The target was a VOC domain-containing protein with the sequence: METQPPMGGLTPHLTIIDGRAAEAIDFYGRAFGATVQNRVPGQDGKRLLHAHLTVNNAALMLNDDFPEYRGGNPEGAPAGVTLHLEVDDADTWFERAVAAGAEVAMPIGDQFWGARYGQVRDPFGYRWSIGGPLKK

The starting design was a 67-residue minibinder with the sequence: MEKLLERKRKNGKPVYEIFRKGDNFILIIYRPKSDEKEVVELPYDEKGLRSISAIVFMVSGEPLRLR

A model of the two together, with the target as the first chain:
């Protein structure tokens, strides 16, 4: 049996609260062109135990919150992290994310360090930064 | 089915069990406060093992120990 190559370097692993992981997969598909590599549903017919997506040629993992395994305490809203997408056309990616339902957190614009850059917050509370080359 | 691994609580009740069934892993996850369990079948390969590792950590708070 041949082994598969390692997944890569750093892989974000998101917890989606309120049973919305399947909705999040759909959103990331529409917003960021994400594709599903693997998903493992739970037996309740609603929540996912695990999902593995590809976003911008990188791995993203996610699952639903399962508070019952942690004493009944639900996971809190995400904080203190921004997921960066380095892309070829930041405006197109930014506009697609907003059209899919993301909220603008920092309007896209030219930055003094030579990047086209903006930030959005997705409907699940995760913040994303989108950066790329300046427009000609 | 061949049992590969298990984790138990202090009272002897299981947290999870992992079996091999042919070309698949069978992961059984036990809920702490009910008789309900989750049964997951995954390929017996590195991809299946990565999924099991993620699931086990999410439900138990501890990494999968293979040795």
């Amino acid at each position: 049996m041949e082994t598969q190559p390692p997944m890569g370097g750093l892989t974000p692993h998101l917890t989606i609260i309120d049973g919305r992981a399947a909705e999040a997969i759909d959103f990331y598909g529409r917003a960021f062109g994400a594709t599903v590599q693997n998903r493992v549903p739970g037996q309740d017919g609603k929540r996912l135990l695990h999902a593995h997506l590809t976003v911008n040629n990188a791995a993203l993992m996610l699952n639903d919150d399962f508070p019952e395994y942690r004493g009944g305490n639900p996971e809190g809203a995400p904080a203190g992290v921004t997921l960066h997408l380095e892309v070829d056309d930041a405006d197109t990616w930014f506009e697609r994310a907003v059209a899919a339902g993301a909220e603008v957190a920092m309007p896209i614009g030219d930055q003094f360090w030579g990047a086209r850059y903006g930030q959005v917050r997705d409907p699940f509370g995760y913040r994303w930064s989108i950066g790329g080359p300046l427009k000609k | 089915m061949e049992k590969l691994l298990e984790r138990k609580r202090k009272n002897g009740k299981p947290v999870y069990e992992i079996f091999r069934k042919g070309d698949n892993f069978i992961l059984i996850i036990y809920r702490p406060k009910s008789d309900e369990k989750e049964v997951v079948e995954l390929p017996y390969d590195e991809k299946g093992l990565r999924s099991i590792s993620a699931i086990v950590f999410m439900v138990s708070g501890e990494p999968l120990r293979l040795r």

The site lay across the target's strands, where hydrophobic V40, L49 and M61 sat among polar H13, N38, H50, H52 and N63. It was bordered by loops bearing Q43 and F66 and by a helix bearing E68 and Y69. The binder laid its helix against the strands through K47, S51, A54, I55 and M58. Its third strand and the following loop met the target's helix, and its fourth strand ran alongside target Q43. All structures and effects on binding described here were computed rather than measured, and are at best plausible estimates.

## Mutant 1

Together, Y30M, R50M and A54S scored about level with the starting design. In the binder's helix, M50 touched target M61 where arginine had touched P6 and M7, and S54 added hydrogen bonds to target H13 and H50. Strand position 30 still only grazed target Y69. The new contacts brought no net benefit, and the mutations were dropped.

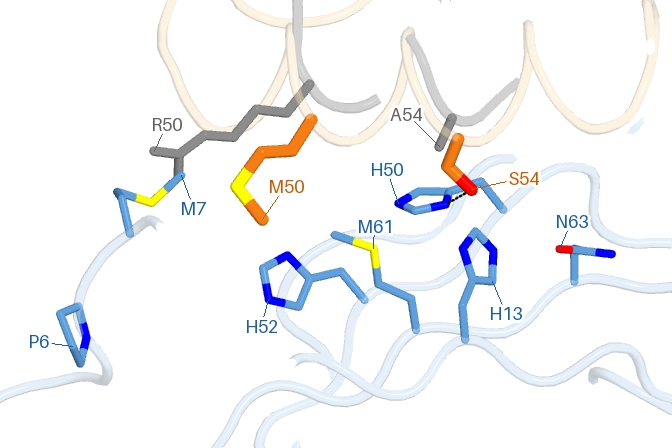
R50M and A54S near target P6, M7, H13, H50 and M61, with old side chains in gray, new ones in orange and target residues in blue. In every panel, a dashed line is a polar contact in that particular model; the text counts only contacts that most of the models share.

## Mutant 2

R50E alone produced a large predicted gain. The helix residue left target P6 and M7 to hydrogen-bond with N38, H50 and H52 and rest against H52 and M61. The backbone of binder K47 also gained a hydrogen bond to target N38. A carboxylate probably suited this cluster of amide and imidazole donors in a way that neither arginine nor methionine could. This mutant became the best design so far.

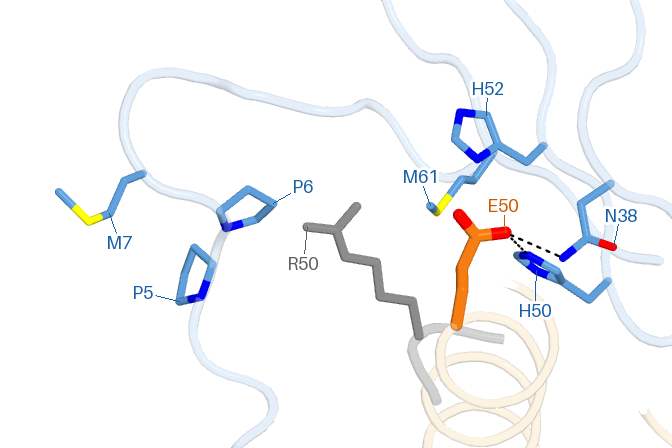
R50E with target P6, M7, N38, H50, H52 and M61.

## Mutant 3

Adding P32A gave a design that was superior by the score. Proline in this binder loop had leaned on target Y69, whereas alanine formed a backbone-to-backbone hydrogen bond with target E68. Binder E38 also acquired a hydrogen bond to target Y69. Replacing proline frees an amide hydrogen and relaxes the backbone, either of which may have helped. P32A was carried forward with R50E.

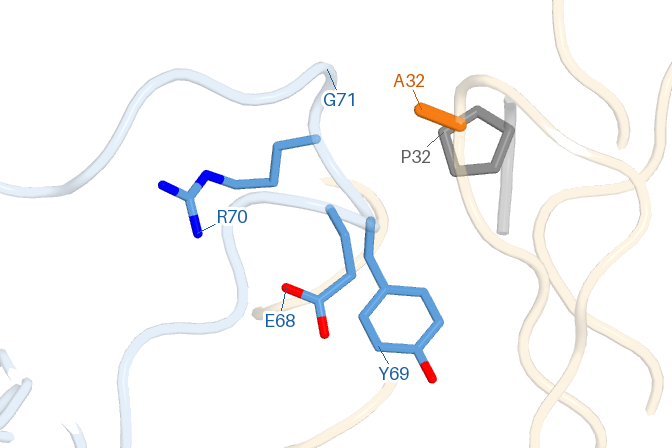
P32A beside target E68, Y69, R70 and G71.

## Mutant 4

The combination of I29L, K37E and I55L brought a large predicted loss and was discarded. Strand residue 29 and binder M58 both lost contact with target L49, helix residue 55 lost target H50, and position 37 remained marginal to target Q43. Leucine branches differently from isoleucine and may have loosened the central packing, although this mutant alone could not assign the blame.

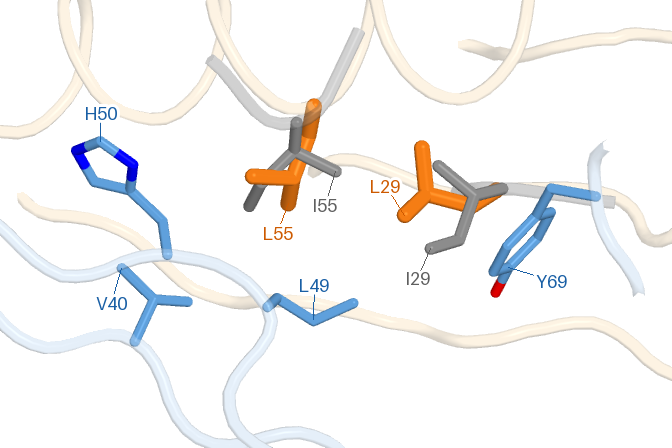
I55L and I29L with target V40, L49, H50 and Y69.

## Mutant 5

R31N left the score essentially unchanged and was not retained. The shorter loop residue kept its contact with target E68 but gave up Y69, against which binder E38 now packed. The arginine therefore seemed dispensable.

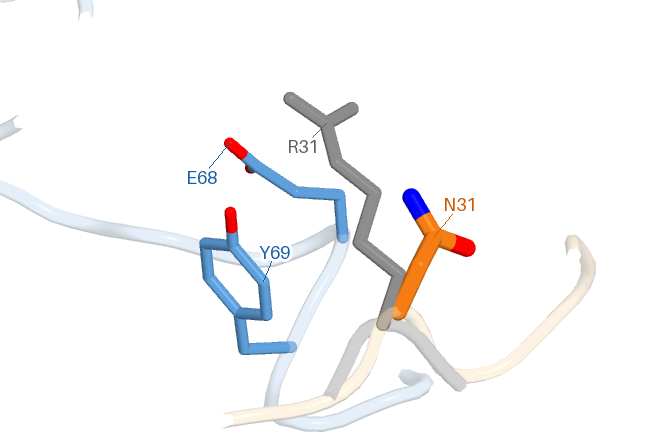
R31N beside target E68 and Y69.

## Mutant 6

With L42F, the design was inferior by the score, so leucine stayed. Both side chains reached target V40 from the fourth strand, but the mutant lost backbone hydrogen bonds from binder V39 to target Q43 and from binder K47 to target N38. Binder V40 also separated from target L49. The bulkier ring may have displaced its neighbors.

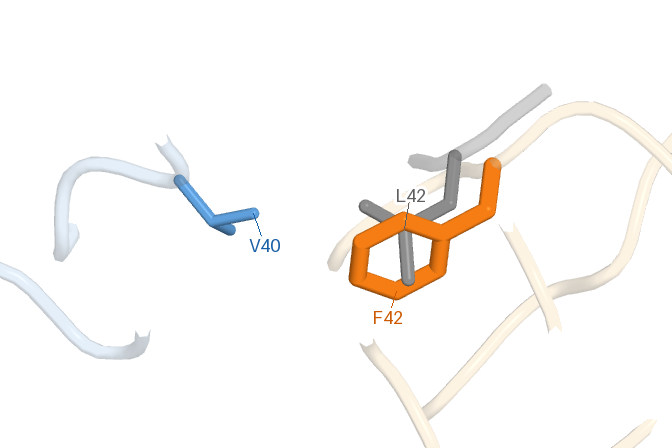
L42F against target V40.

## Mutant 7

P14I yielded neither a predicted gain nor a loss and was set aside. Neither residue made steady contact with the target from this loop. The backbone hydrogen bond from binder V39 to target Q43 disappeared at no evident cost.

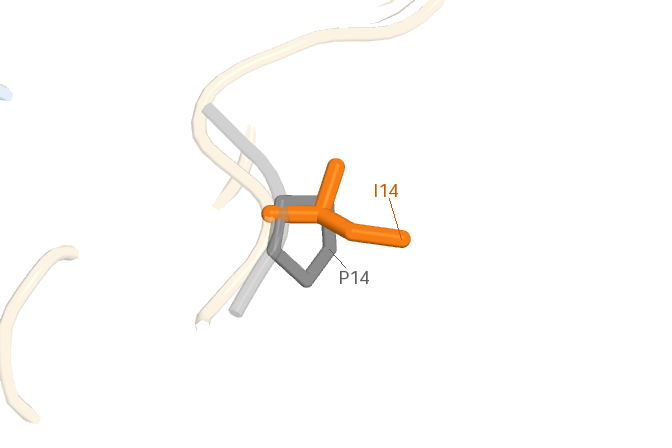
P14I, with no target residue near enough to be drawn.

## Mutant 8

K33A, K47R and E50Y together were far inferior by the score and were rejected. Previously, binder K33 had hydrogen-bonded to the backbone of target G71, binder K47 had engaged target Q37 and N38, and binder E50 had bonded to target N38, H50 and H52. The mutant could not be placed reliably on the target, so its contacts were unknown. Exchanging the carboxylate for a large ring was a plausible cause, but was not tested separately.

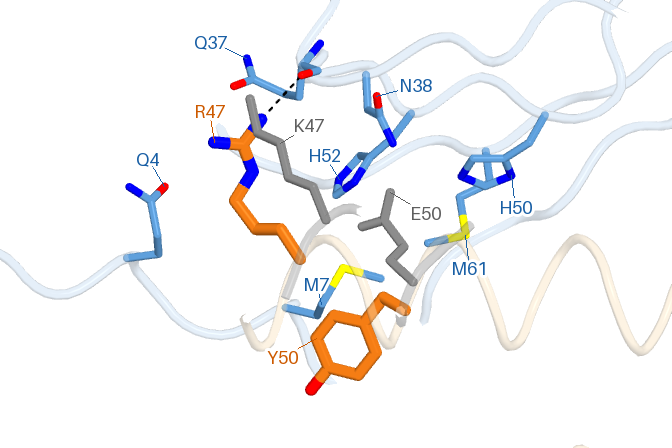
E50Y and K47R with target Q37, N38, H50, H52 and M61.

## Mutant 9

On its own, I29L was neutral by the score and was not adopted. Leucine preserved the strand's contacts with target L49 and Y69, although binder E50 no longer packed against target H50. This tolerance suggested that the loss in mutant 4 arose from I55L, K37E or the combination.

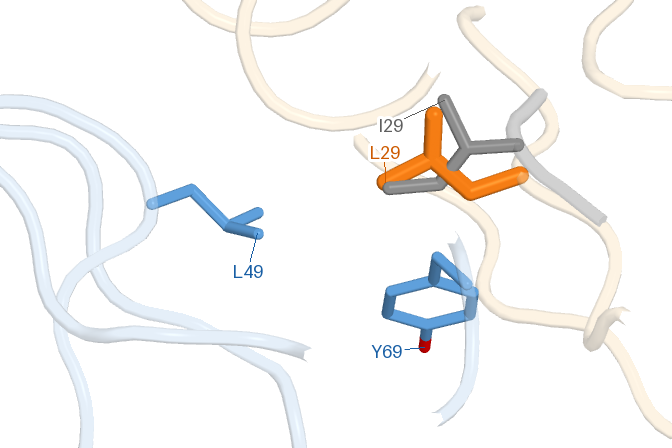
I29L with target L49 and Y69.

## Mutant 10

A large predicted loss followed from V40P, and valine was kept. Both residues touched target L49, so the contacts did not explain the result. Proline lacks an amide hydrogen and fits poorly within a sheet, and it may have disturbed the binder's fourth strand.

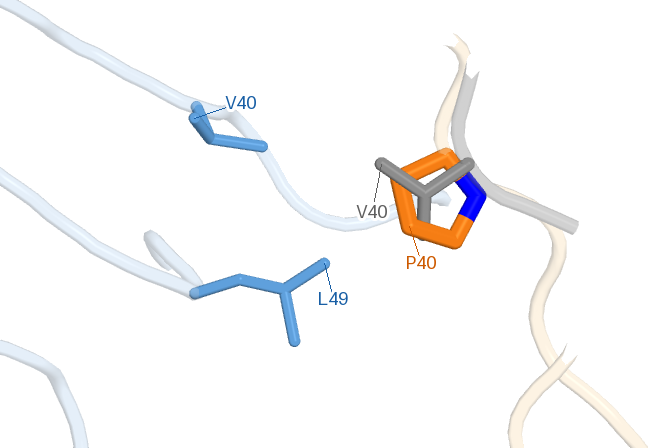
The binder's V40P mutation beside target V40 and L49.

## Mutant 11

Combining K13R, I29L and R31N gave a predicted gain, and all three entered the best design so far. Loop position 13 still made no steady target contact, binder L29 kept target L49 and Y69, and binder N31 only brushed target E68 and Y69. The backbone hydrogen bond to target Q43 shifted from binder V39 to K37. Since I29L and R31N had each been neutral alone, either K13R or a joint effect could have been responsible, and the contacts did not settle which.

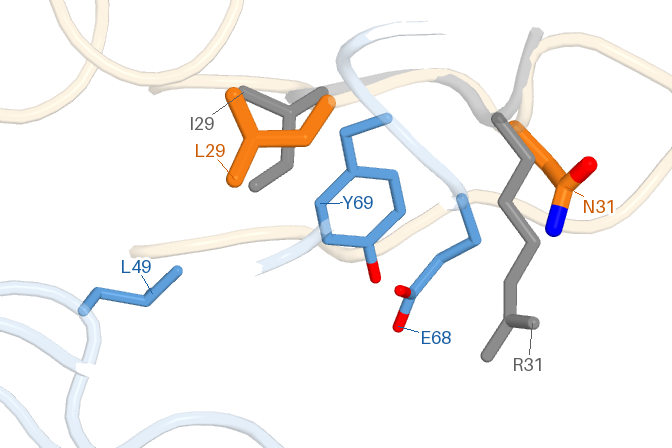
I29L and R31N with target L49, E68 and Y69.

## Mutant 12

M58R proved inferior by the score and was not kept. From the binder's helix, methionine had nestled against target L49, N63 and F66. Arginine hydrogen-bonded to target N63 and the L49 backbone, but stopped packing against L49 and F66. The new bonds probably failed to repay the lost hydrophobic contact and the cost of partly burying a charge.

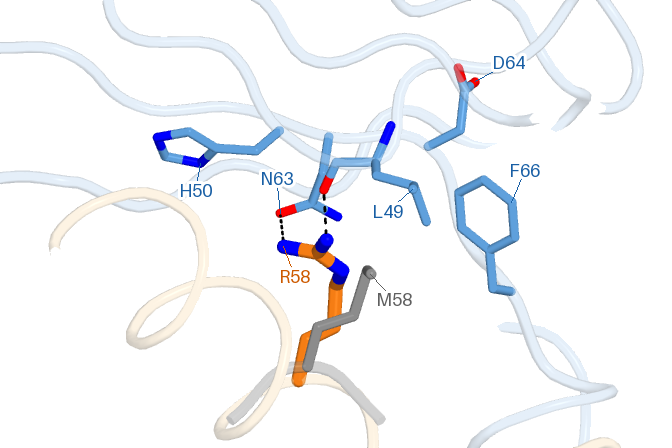
M58R among target L49, H50, N63, D64 and F66.

## Mutant 13

No appreciable change in score accompanied K37L, E46D and L64F, which were left out. Strand residue 37 kept its hydrogen bond to target Q43, consistent with a bond made through the backbone. Helix residue 46 lost a glancing contact with target Q4, and loop residue 64 had no steady partner before or after.

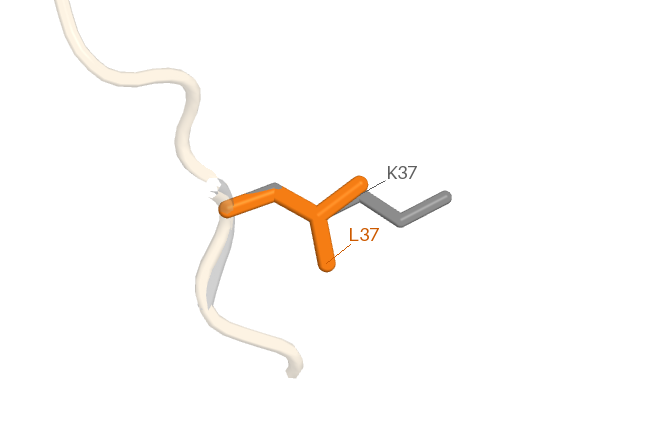
K37L, with no target residue close enough to appear.

## Mutant 14

E36D scored on a par with the best design so far and was not carried forward. It shortened an acidic loop side chain that had no lasting contact with the target in either form.

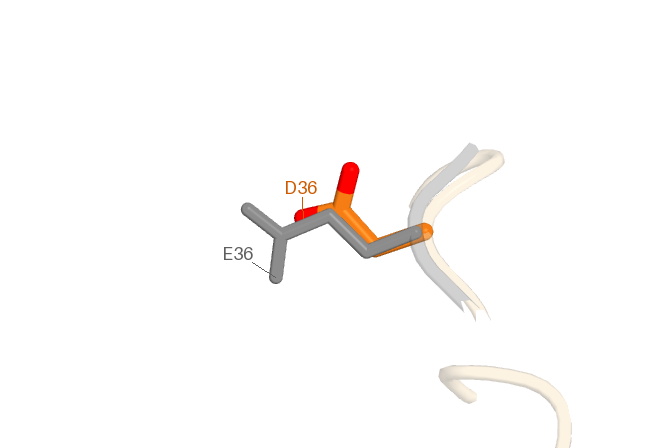
E36D, with no target residue within drawing range.

## Mutant 15

Y30R resulted in a predicted loss, and tyrosine remained. The third-strand tyrosine had only skimmed target E68 and Y69, and arginine skimmed Y69 alone, but the surrounding contacts rearranged. Binder L29 lost target L49, and binder K37 and E38 lost their hydrogen bonds to target Q43 and Y69, respectively. New packing by binder N31 and E38 against the target's helix apparently did not compensate. Because methionine had been tolerated here within mutant 1, the charge was a likelier cause than removal of the ring.

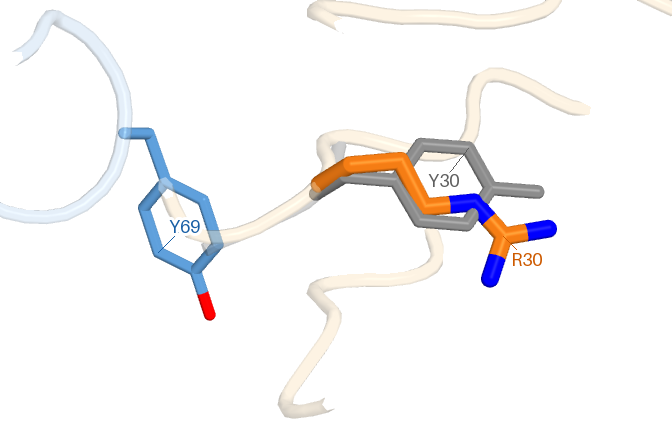
Y30R near target Y69.

## Mutant 16

V39M made little difference to the score and was passed over. Both residues lay at the fringe of target Q43, so the longer side chain seemed to find nothing further to grip from the fourth strand.

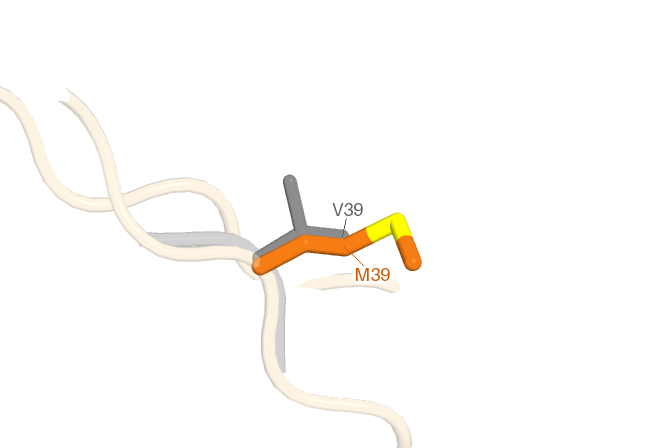
V39M, with no target residue sufficiently close to show.

## Mutant 17

Tested alone, A54S was roughly tied with the best design so far, which kept its alanine. Serine maintained the helix's contact with target H50 and again added hydrogen bonds to target H13 and H50. These bonds may merely have offset the cost of stripping water from the hydroxyl.

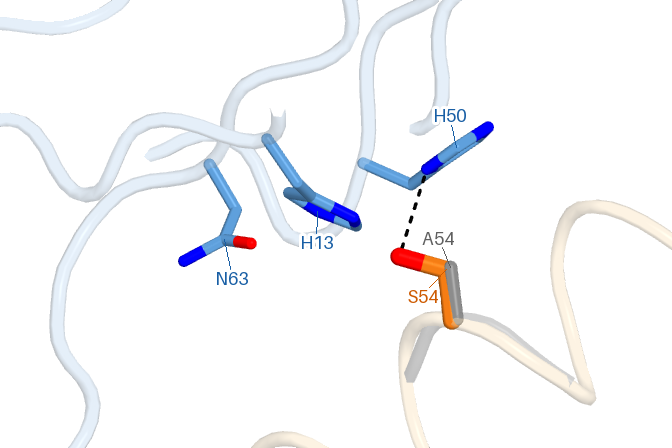
A54S with target H13, H50 and N63.

## Mutant 18

L66N was likewise neutral by the score and was not incorporated. This binder loop position made no steady contact with the target, whether hydrophobic or polar.

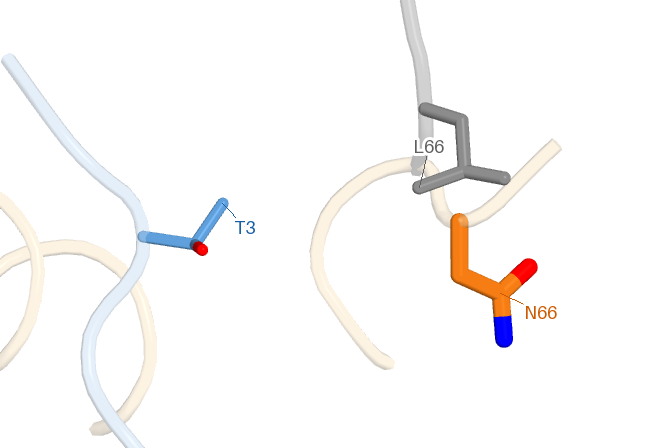
L66N with target T3.

## The resulting design and the target's preferences

The best design overall was mutant 11, which carried K13R, I29L, R31N, P32A and R50E. It was far superior to the start by the score, and its interface was predicted with confidence. Its sequence was: MEKLLERKRKNGRPVYEIFRKGDNFILILYNAKSDEKEVVELPYDEKGLESISAIVFMVSGEPLRLR

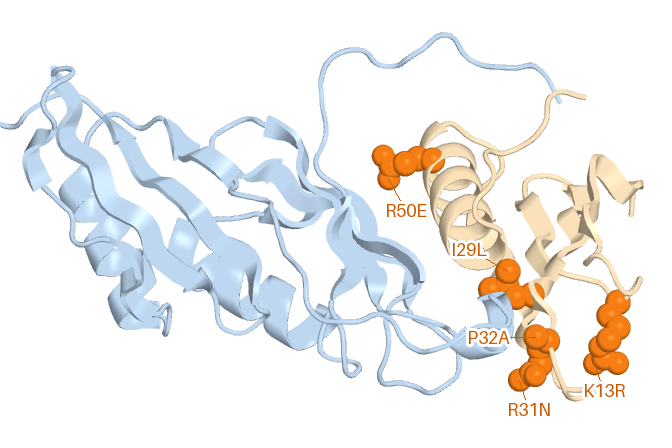
The whole final complex, with the target in pale blue, the binder in pale orange and side chains that differ from the start as orange spheres.

The predictions most clearly favored glutamate at binder position 50, where it could accept hydrogen bonds from target N38, H50 and H52, with binder S51 also bonding to N38. Beside this polar anchor, they favored a hydrophobic surface of moderate bulk. Binder I55, M58, V40 and either leucine or isoleucine at 29 gathered around target L49, while binder L42 covered target V40 and binder V59 met target Y69. A small residue, alanine or serine, sufficed at binder position 54. At the edge, the preferred arrangement had binder A32 bonding through its backbone to target E68, and binder E38 bridging target Q43 and Y69.

The predictions disfavored proline at binder positions 32 and 40, phenylalanine at 42, and arginine at 30, 50 or 58. I55L and E50Y remained suspect, although each appeared only alongside other mutations. Changes away from the interface were mostly neutral, and extra hydrogen bonds at 54 or 58 brought no predicted gain. The favored binder thus offered an acid to the target's asparagine and histidine cluster while leaving the neighboring hydrophobic packing intact.